Biochemist: The target is an N-acetylmuramoyl-L-alanine amidase from Bacillales, possibly a single domain of it, and the binder is an antibody Fv.

Target sequence: MEFEGFVIHHSECEQEPRVRFDFTIHADGSVTSSPMLLHHKLIHICLEGNFNRRYELMSLEQKSQLFTASKIIMELSRLHDISPLYLFPHAESCPGADFPWNALVIYPVDGYH

Starting Fv: VH: QVQLQESGPGLVKPSETLSLTCTVSGFSYRYLVVHWVRQAPGKGLEWLGVINGIGLTYYNTPFTSRLTISVDTSKNQFSLKLSSVTAADTAVYYCARLEGDYATHWGQGTLVTVSS VL: EIVLTQSPDFQSVTPKEKVTITCRASQSIGTQLHWYQQKPDQSPKLLIKHASTLESGIPSRFSGSGSGTDFTLTINSLEAEDAATYYCQQMSGSVVTFGQGTKLEIK

Predicted complex (target, then binder):
Amino acid sequence: MEFEGFVIHHSECEQEPRVRFDFTIHADGSVTSSPMLLHHKLIHICLEGNFNRRYELMSLEQKSQLFTASKIIMELSRLHDISPLYLFPHAESCPGADFPWNALVIYPVDGYH
Amino acid sequence: QVQLQESGPGLVKPSETLSLTCTVSGFSYRYLVVHWVRQAPGKGLEWLGVINGIGLTYYNTPFTSRLTISVDTSKNQFSLKLSSVTAADTAVYYCARLEGDYATHWGQGTLVTVSS
Amino acid sequence: EIVLTQSPDFQSVTPKEKVTITCRASQSIGTQLHWYQQKPDQSPKLLIKHASTLESGIPSRFSGSGSGTDFTLTINSLEAEDAATYYCQQMSGSVVTFGQGTKLEIK
Repeated sequence: MEFEGFVIHHSECEQEPRVRFDFTIHADGSVTSSPMLLHHKLIHICLEGNFNRRYELMSLEQKSQLFTASKIIMELSRLHDISPLYLFPHAESCPGADFPWNALVIYPVDGYH
Repeated sequence: QVQLQESGPGLVKPSETLSLTCTVSGFSYRYLVVHWVRQAPGKGLEWLGVINGIGLTYYNTPFTSRLTISVDTSKNQFSLKLSSVTAADTAVYYCARLEGDYATHWGQGTLVTVSS
Repeated sequence: EIVLTQSPDFQSVTPKEKVTITCRASQSIGTQLHWYQQKPDQSPKLLIKHASTLESGIPSRFSGSGSGTDFTLTINSLEAEDAATYYCQQMSGSVVTFGQGTKLEIK
């Protein structure tokens, strides 16, 4: 197993912001990917915007960004045999305490928060 | 450097709730994932579930109705509660740190006996 | 759900001899199979990761091989301290399963 999990950022990060990501999911729904995916154990995904809020308070665009991220996580987890529970924040405020982690989990209900 | 230590009551009455704590120290990496495994006397290892540092969990199917795993990040403590216990839940309970898909660190284990 | 079946369940062996333990997965798991040693009243200890990679600090008499569904743990020259129960383990998605265990005793 080459990869151990995923690190989630949002672009409103104020703590040690990362300037390069393996994937960036833009507010317009487009996705930018980087060749930096190789040789690292963690896959870094950035959500463009402020994602420190509850799911029900997010815009339709933000909900679409979360859905896209969940699909990327699902496909990479299958491809690289990564547990989707190996899903980590970048920092305490990135993506933040209100971030709806359950929106990124592929397997709904029992066993997930 | 990473160390895990389980603690709990040792004896639990049938139908009650088993409660355990796993304390983790010596963090070398911020992205901690803890698994719970038990072993009935004379039997093999049985995986119960997993939790990460943000509180996302997944439980082994037979336990989904009785098992709760949680984390207190301020204390680096993970907790397990198993409700409605029977003699079949008598086991040594381990917490383990997995790096990817294999366990690199195990606690010493704590025996819980379910007895009326 | 992936089931791991070990063989044999137990084996009594003479010191200095070669010991082979097998683990069969119900589905292909590539090389994502790991081996643990557990001595009485102790926690499991990682021996081999990813089918064949020896964990740091483990004696070179231990080796592992296999891929897909069939895996083997080998102890080339058994020592008395190797008397223990051995488990194979895999993780698929978030689910961890263990083999039923193989107990080795010294004759």

Where does the antibody sit?

Structural biologist: Mainly on the target's Leu87 to His90 strand and the preceding loop, Asp81 to Tyr86. All structures and outcomes here are computed predictions, with no binding measured. Numbering is sequential along each chain, and I label antibody residues heavy or light; the rest are the target's. Each trial is compared with the baseline, the best design so far.

Biochemist: What does heavy V33N/light Q32N do?

Structural biologist: Predicted binding is about the same, so the baseline stays. In CDR-H1, heavy Asn33 keeps the valine's contact with Tyr86 but loses Phe88. In CDR-L1, light Asn32 hydrogen-bonds to Asp81, which the glutamine only grazes. Gain and loss may cancel.

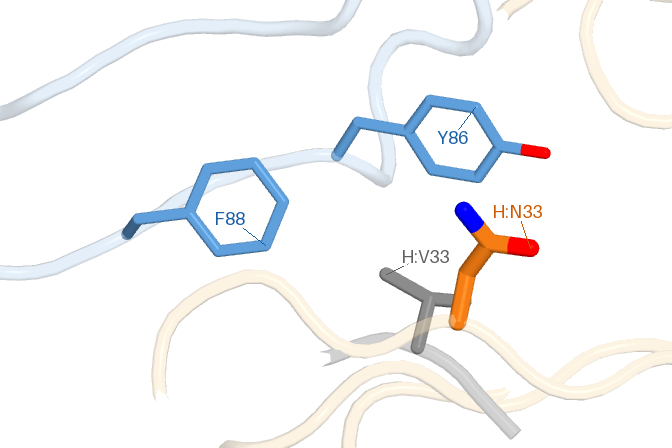
Heavy V33N beside Tyr86 and Phe88, with the old side chain gray, the new one orange and target residues blue. The close-ups each come from a single predicted structure, whose polar contacts are dashed; the discussion ignores those that don't recur across predictions.

Biochemist: And heavy N52F/light Q32M?

Structural biologist: The pair comes out far behind in the prediction. Heavy Asn52, in CDR-H2, hydrogen-bonds to the Leu85 backbone, which a phenylalanine side chain cannot do. The variant has no reliable placement, so its contacts are unknown.

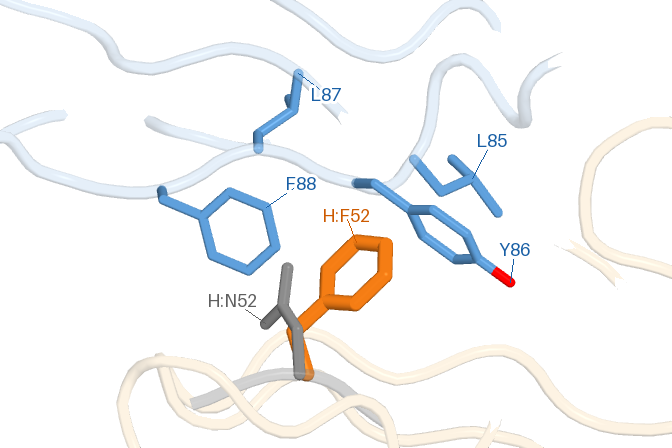
Heavy N52F with target Leu85 through Phe88.

Biochemist: What about heavy N52W alone?

Structural biologist: It is predicted to bind far more weakly, again without a trustworthy pose. I infer that this spot against the target backbone suits a small polar side chain better than a bulky ring.

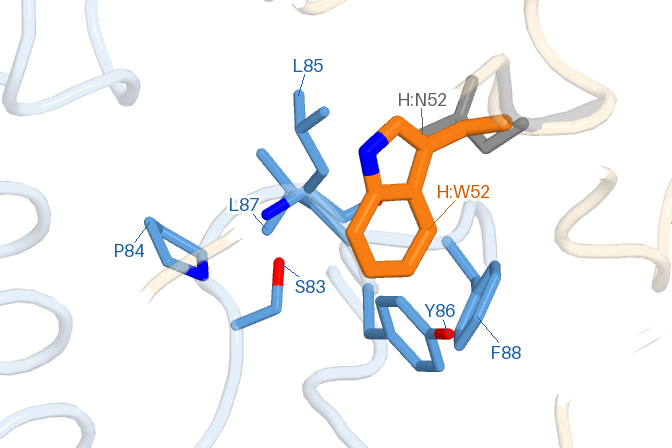
Heavy N52W laid onto the earlier design's pose, with target Ser83 through Phe88.

Biochemist: How does heavy G100Q fare?

Structural biologist: It comes out level in the prediction and is not kept. This CDR-H3 position retains its backbone hydrogen bond to Tyr86, while the added side chain touches Glu4 to no evident benefit.

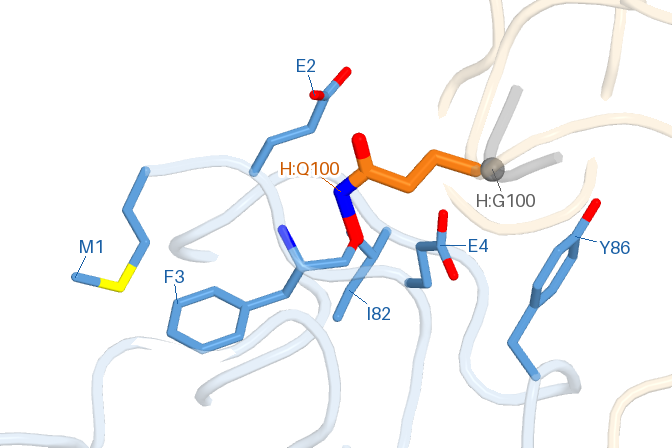
Heavy G100Q with target residues including Glu4 and Tyr86.

Biochemist: And heavy Y29F/E99K?

Structural biologist: The modelled interaction gets weaker. Heavy Tyr29 in CDR-H1 has no stable target contact, while heavy Glu99 in CDR-H3 lies near the like-charged Glu4. Lysine looks sensible on charge alone, but the pose is too uncertain to explain the loss.

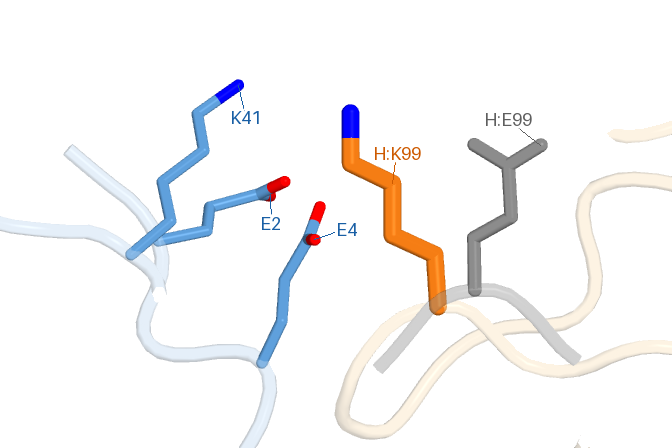
Heavy E99K with target Glu2, Glu4 and Lys41.

Biochemist: What happens with heavy D101H?

Structural biologist: It is predicted to bind more tightly and becomes the baseline. The CDR-H3 aspartate makes no lasting contact, whereas histidine hydrogen-bonds to Glu2 and the Asp81 backbone. Trading a negative charge for a hydrogen-bond donor probably suits this acidic patch.

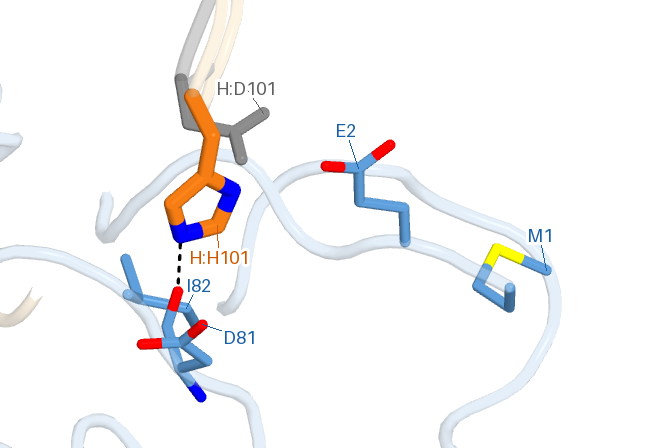
Heavy D101H with target Met1, Glu2, Asp81 and Ile82.

Biochemist: And heavy R30S/light S94H?

Structural biologist: That trial comes out behind in the prediction. Heavy Arg30 in CDR-H1 rests against Pro89 and His90 and bonds to the His90 backbone; serine only brushes Phe88 and Pro89. In CDR-L3, light His94 trades the serine's hydrogen bond to Ser83 for contact with Leu85. Either replacement could be responsible.

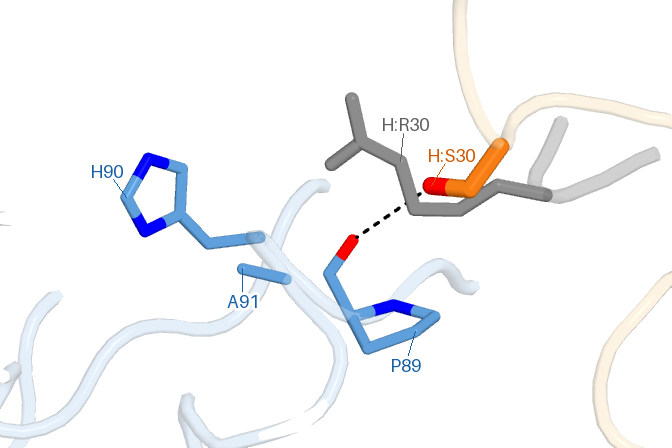
Heavy R30S with target Pro89, His90 and Ala91.

Biochemist: What about heavy R30Y/Y102F?

Structural biologist: The prediction hardly moves, so neither is kept. Heavy Tyr30 retains Pro89 and hydrogen-bonds to Glu92 in place of His90, perhaps an even exchange. In CDR-H3, heavy Phe102 loses a marginal contact with Glu2.

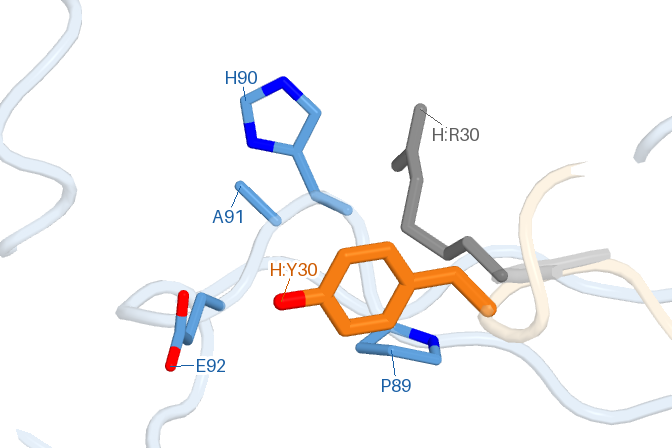
Heavy R30Y with target Pro89 through Glu92.

Biochemist: How does heavy H35M do?

Structural biologist: The modelled interaction gets stronger, and methionine is carried forward. This CDR-H1 position gives up its hydrogen bond to Tyr86, and light Met91 also loses touch with that ring. However, heavy Val33 and heavy Val50 now meet Leu85, and the light Gly93 backbone bonds to Ser83. The new methionine has no steady target contact, so the benefit may be indirect.

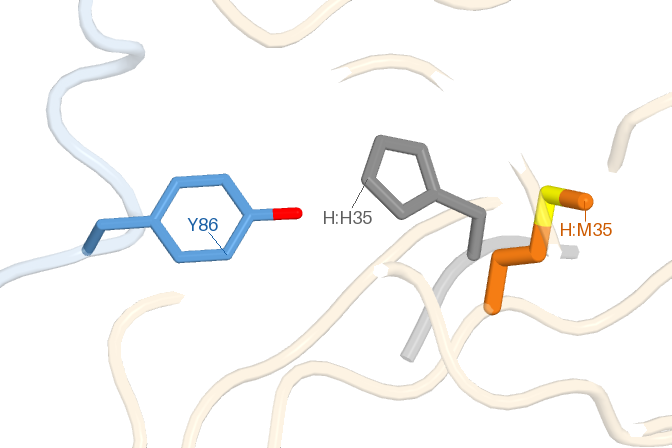
Heavy H35M with target Tyr86.

Biochemist: And heavy R30N?

Structural biologist: It comes out ahead in the prediction and is the new baseline. Arginine's contacts with Pro89, Ala91 and the His90 backbone disappear, and asparagine makes no stable ones in return. The contacts do not explain this gain.

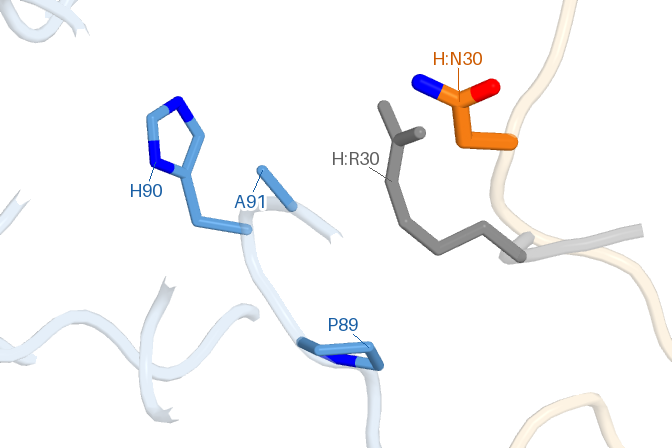
Heavy R30N with target Pro89, His90 and Ala91.

Biochemist: What does heavy I54H/light Q32R do?

Structural biologist: The pair is predicted to bind more tightly, and both stay. In CDR-H2, heavy Ile54 lies against Pro89 and Trp101; histidine instead contacts Leu87 and Trp101, hydrogen-bonding to the former's backbone and to the latter. Light Arg32 turns faint contacts with Glu2 and Asp81 into salt bridges and bonds to the Asp81 backbone. The pose also shifts: heavy Tyr31 leaves Val7 and Leu42 for Pro89, and heavy Leu56 gains Leu85 as heavy Val33 loses it. Both new side chains seem well matched, but their contributions cannot be separated.

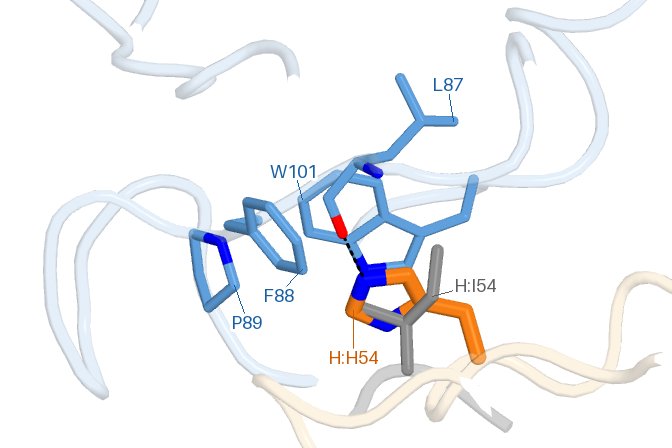
Heavy I54H with target Leu87, Phe88, Pro89 and Trp101.

Biochemist: What if arginine returns, with heavy N30R?

Structural biologist: The modelled interaction gets much weaker. Either side chain touches Pro89, but with arginine, heavy Tyr31 loses its bond to the Pro89 backbone, heavy His54 its packing against Leu87, and light Arg32 its packing against Glu2. Contacts appear at Gly111 and Ile82, apparently without compensating. The longer, charged side chain may unsettle the surrounding fit.

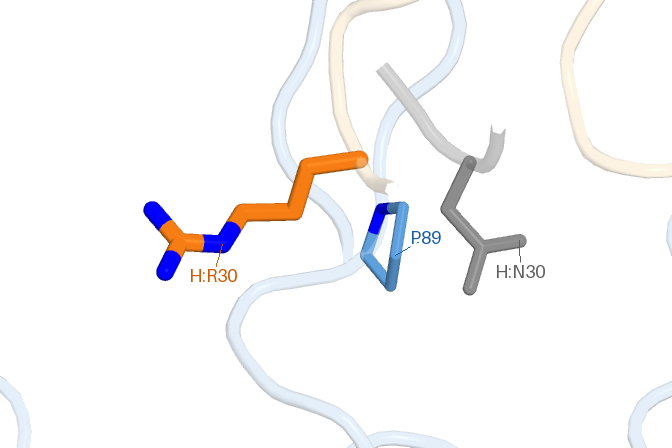
Heavy N30R with target Pro89.

Biochemist: And heavy Y31W?

Structural biologist: Predicted binding is essentially unchanged, so tyrosine stays. Tryptophan preserves this CDR-H1 position's contact with Phe88 and its bond to the Pro89 backbone, though it no longer packs against the proline.

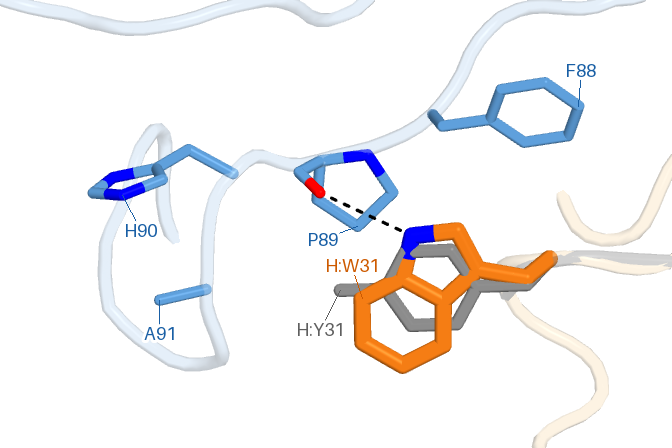
Heavy Y31W with target Phe88 through Ala91.

Biochemist: How about heavy N52V/light G93L?

Structural biologist: It falls far behind in the prediction. Heavy Val52 touches Leu85 and Phe88 but lacks the asparagine's bond to the Leu85 backbone. In CDR-L3, light Leu93 adds contacts with Ser77, Ser83 and Pro84, while heavy Asn30 and heavy His54 lose some packing. The missing bond would fit the other replacements of heavy Asn52, although the leucine may contribute.

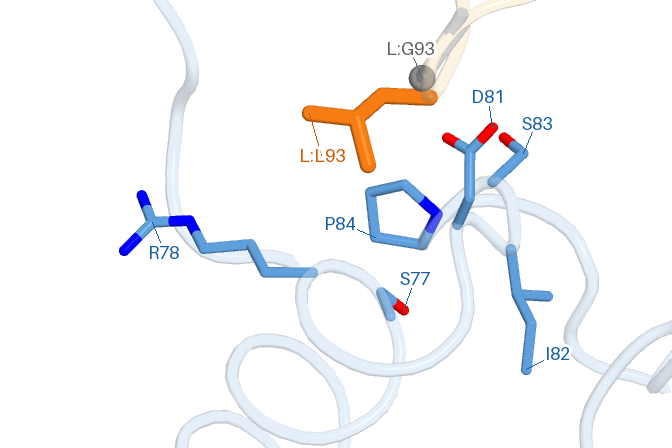
Light G93L with target residues including Ser77, Asp81, Ser83 and Pro84.

Biochemist: And heavy T57Y?

Structural biologist: The prediction is roughly a tie, leaving the baseline in place. Heavy Thr57 in CDR-H2 pairs backbone to backbone with His113. Tyrosine instead leans on His113 and bonds through its backbone to Tyr107. Packing elsewhere is both gained and lost.

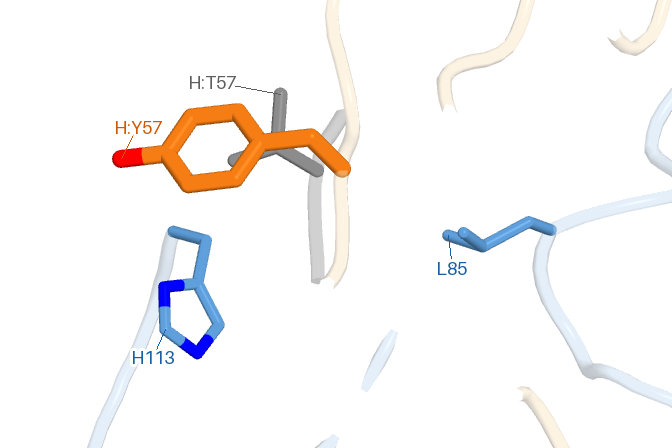
Heavy T57Y with target Leu85 and His113.

Biochemist: What happens with heavy Y31M/L56Y?

Structural biologist: It is predicted to bind more weakly. Heavy Met31 still touches Phe88 and Pro89 but loses the hydrogen bond. In CDR-H2, heavy Tyr56 keeps Trp101 and Asn102 and bonds to the latter's backbone, yet gives up the leucine's hydrophobic contacts with Leu85 and Val105. Either loss could matter.

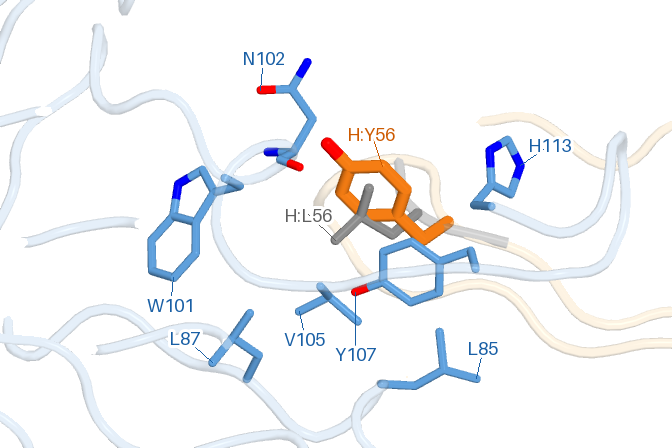
Heavy L56Y with target residues including Leu85, Trp101, Asn102 and Val105.

Biochemist: And heavy Y29I/M35H?

Structural biologist: It comes out ahead in the prediction, and both are kept. Heavy Ile29, like the tyrosine, has no stable target contact, while heavy His35 regains its bond to Tyr86. Heavy Val33 meets Phe88, light Ser92 bonds to Asp81, and the backbone bond to Tyr86 passes from heavy Gly100 to heavy Leu98; some Leu85 packing is lost. Since methionine is favored in the earlier trial, the gain may reflect the isoleucine or the changed surroundings.

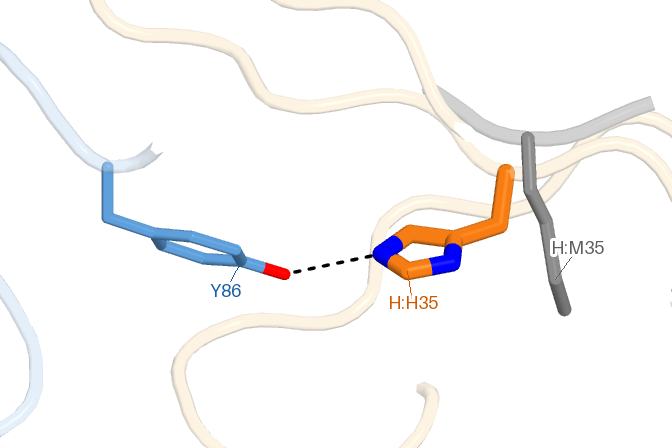
Heavy M35H with target Tyr86.

Biochemist: Which design is best overall?

Structural biologist: This baseline, which is predicted to bind far more tightly than the start and has a confidently modelled interface. It carries heavy Y29I/R30N/I54H/D101H and light Q32R.

Its sequence: VH: QVQLQESGPGLVKPSETLSLTCTVSGFSINYLVVHWVRQAPGKGLEWLGVINGHGLTYYNTPFTSRLTISVDTSKNQFSLKLSSVTAADTAVYYCARLEGHYATHWGQGTLVTVSS VL: EIVLTQSPDFQSVTPKEKVTITCRASQSIGTRLHWYQQKPDQSPKLLIKHASTLESGIPSRFSGSGSGTDFTLTINSLEAEDAATYYCQQMSGSVVTFGQGTKLEIK

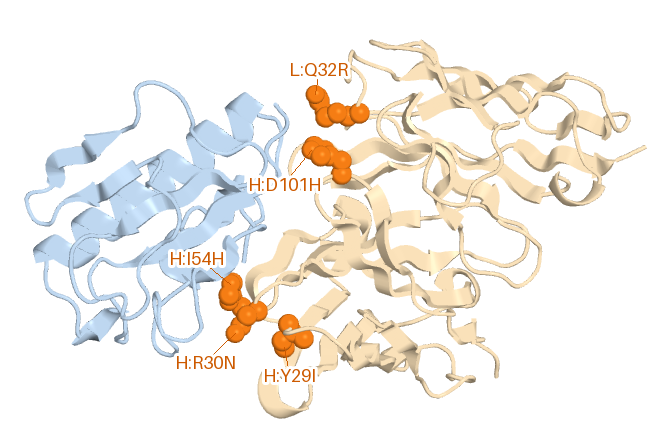
The whole final complex, target pale blue and binder pale orange, with side chains that differ from the start as orange spheres.

Biochemist: So what does this target want from a binder?

Structural biologist: The predictions favor hydrogen bonds to its backbone from Leu85 to Pro89, supplied by a small heavy Asn52, heavy His54, and an aromatic donor, tyrosine or tryptophan, at heavy position 31. Around these they favor hydrophobic packing: heavy Val33 and light Met91 on Tyr86, heavy Val50 on Leu85, and heavy Leu56 on Trp101 and Val105. Light Ser94 offers a small hydroxyl to Ser83.

Near Glu2 and Asp81, donors or positive charge seem preferred, although light Arg32 is never assessed alone and heavy His101's contacts do not persist in the final model. The predictions argue against aspartate at heavy position 101, arginine in place of heavy Asn30, and bulky or nonpolar replacements for heavy Asn52.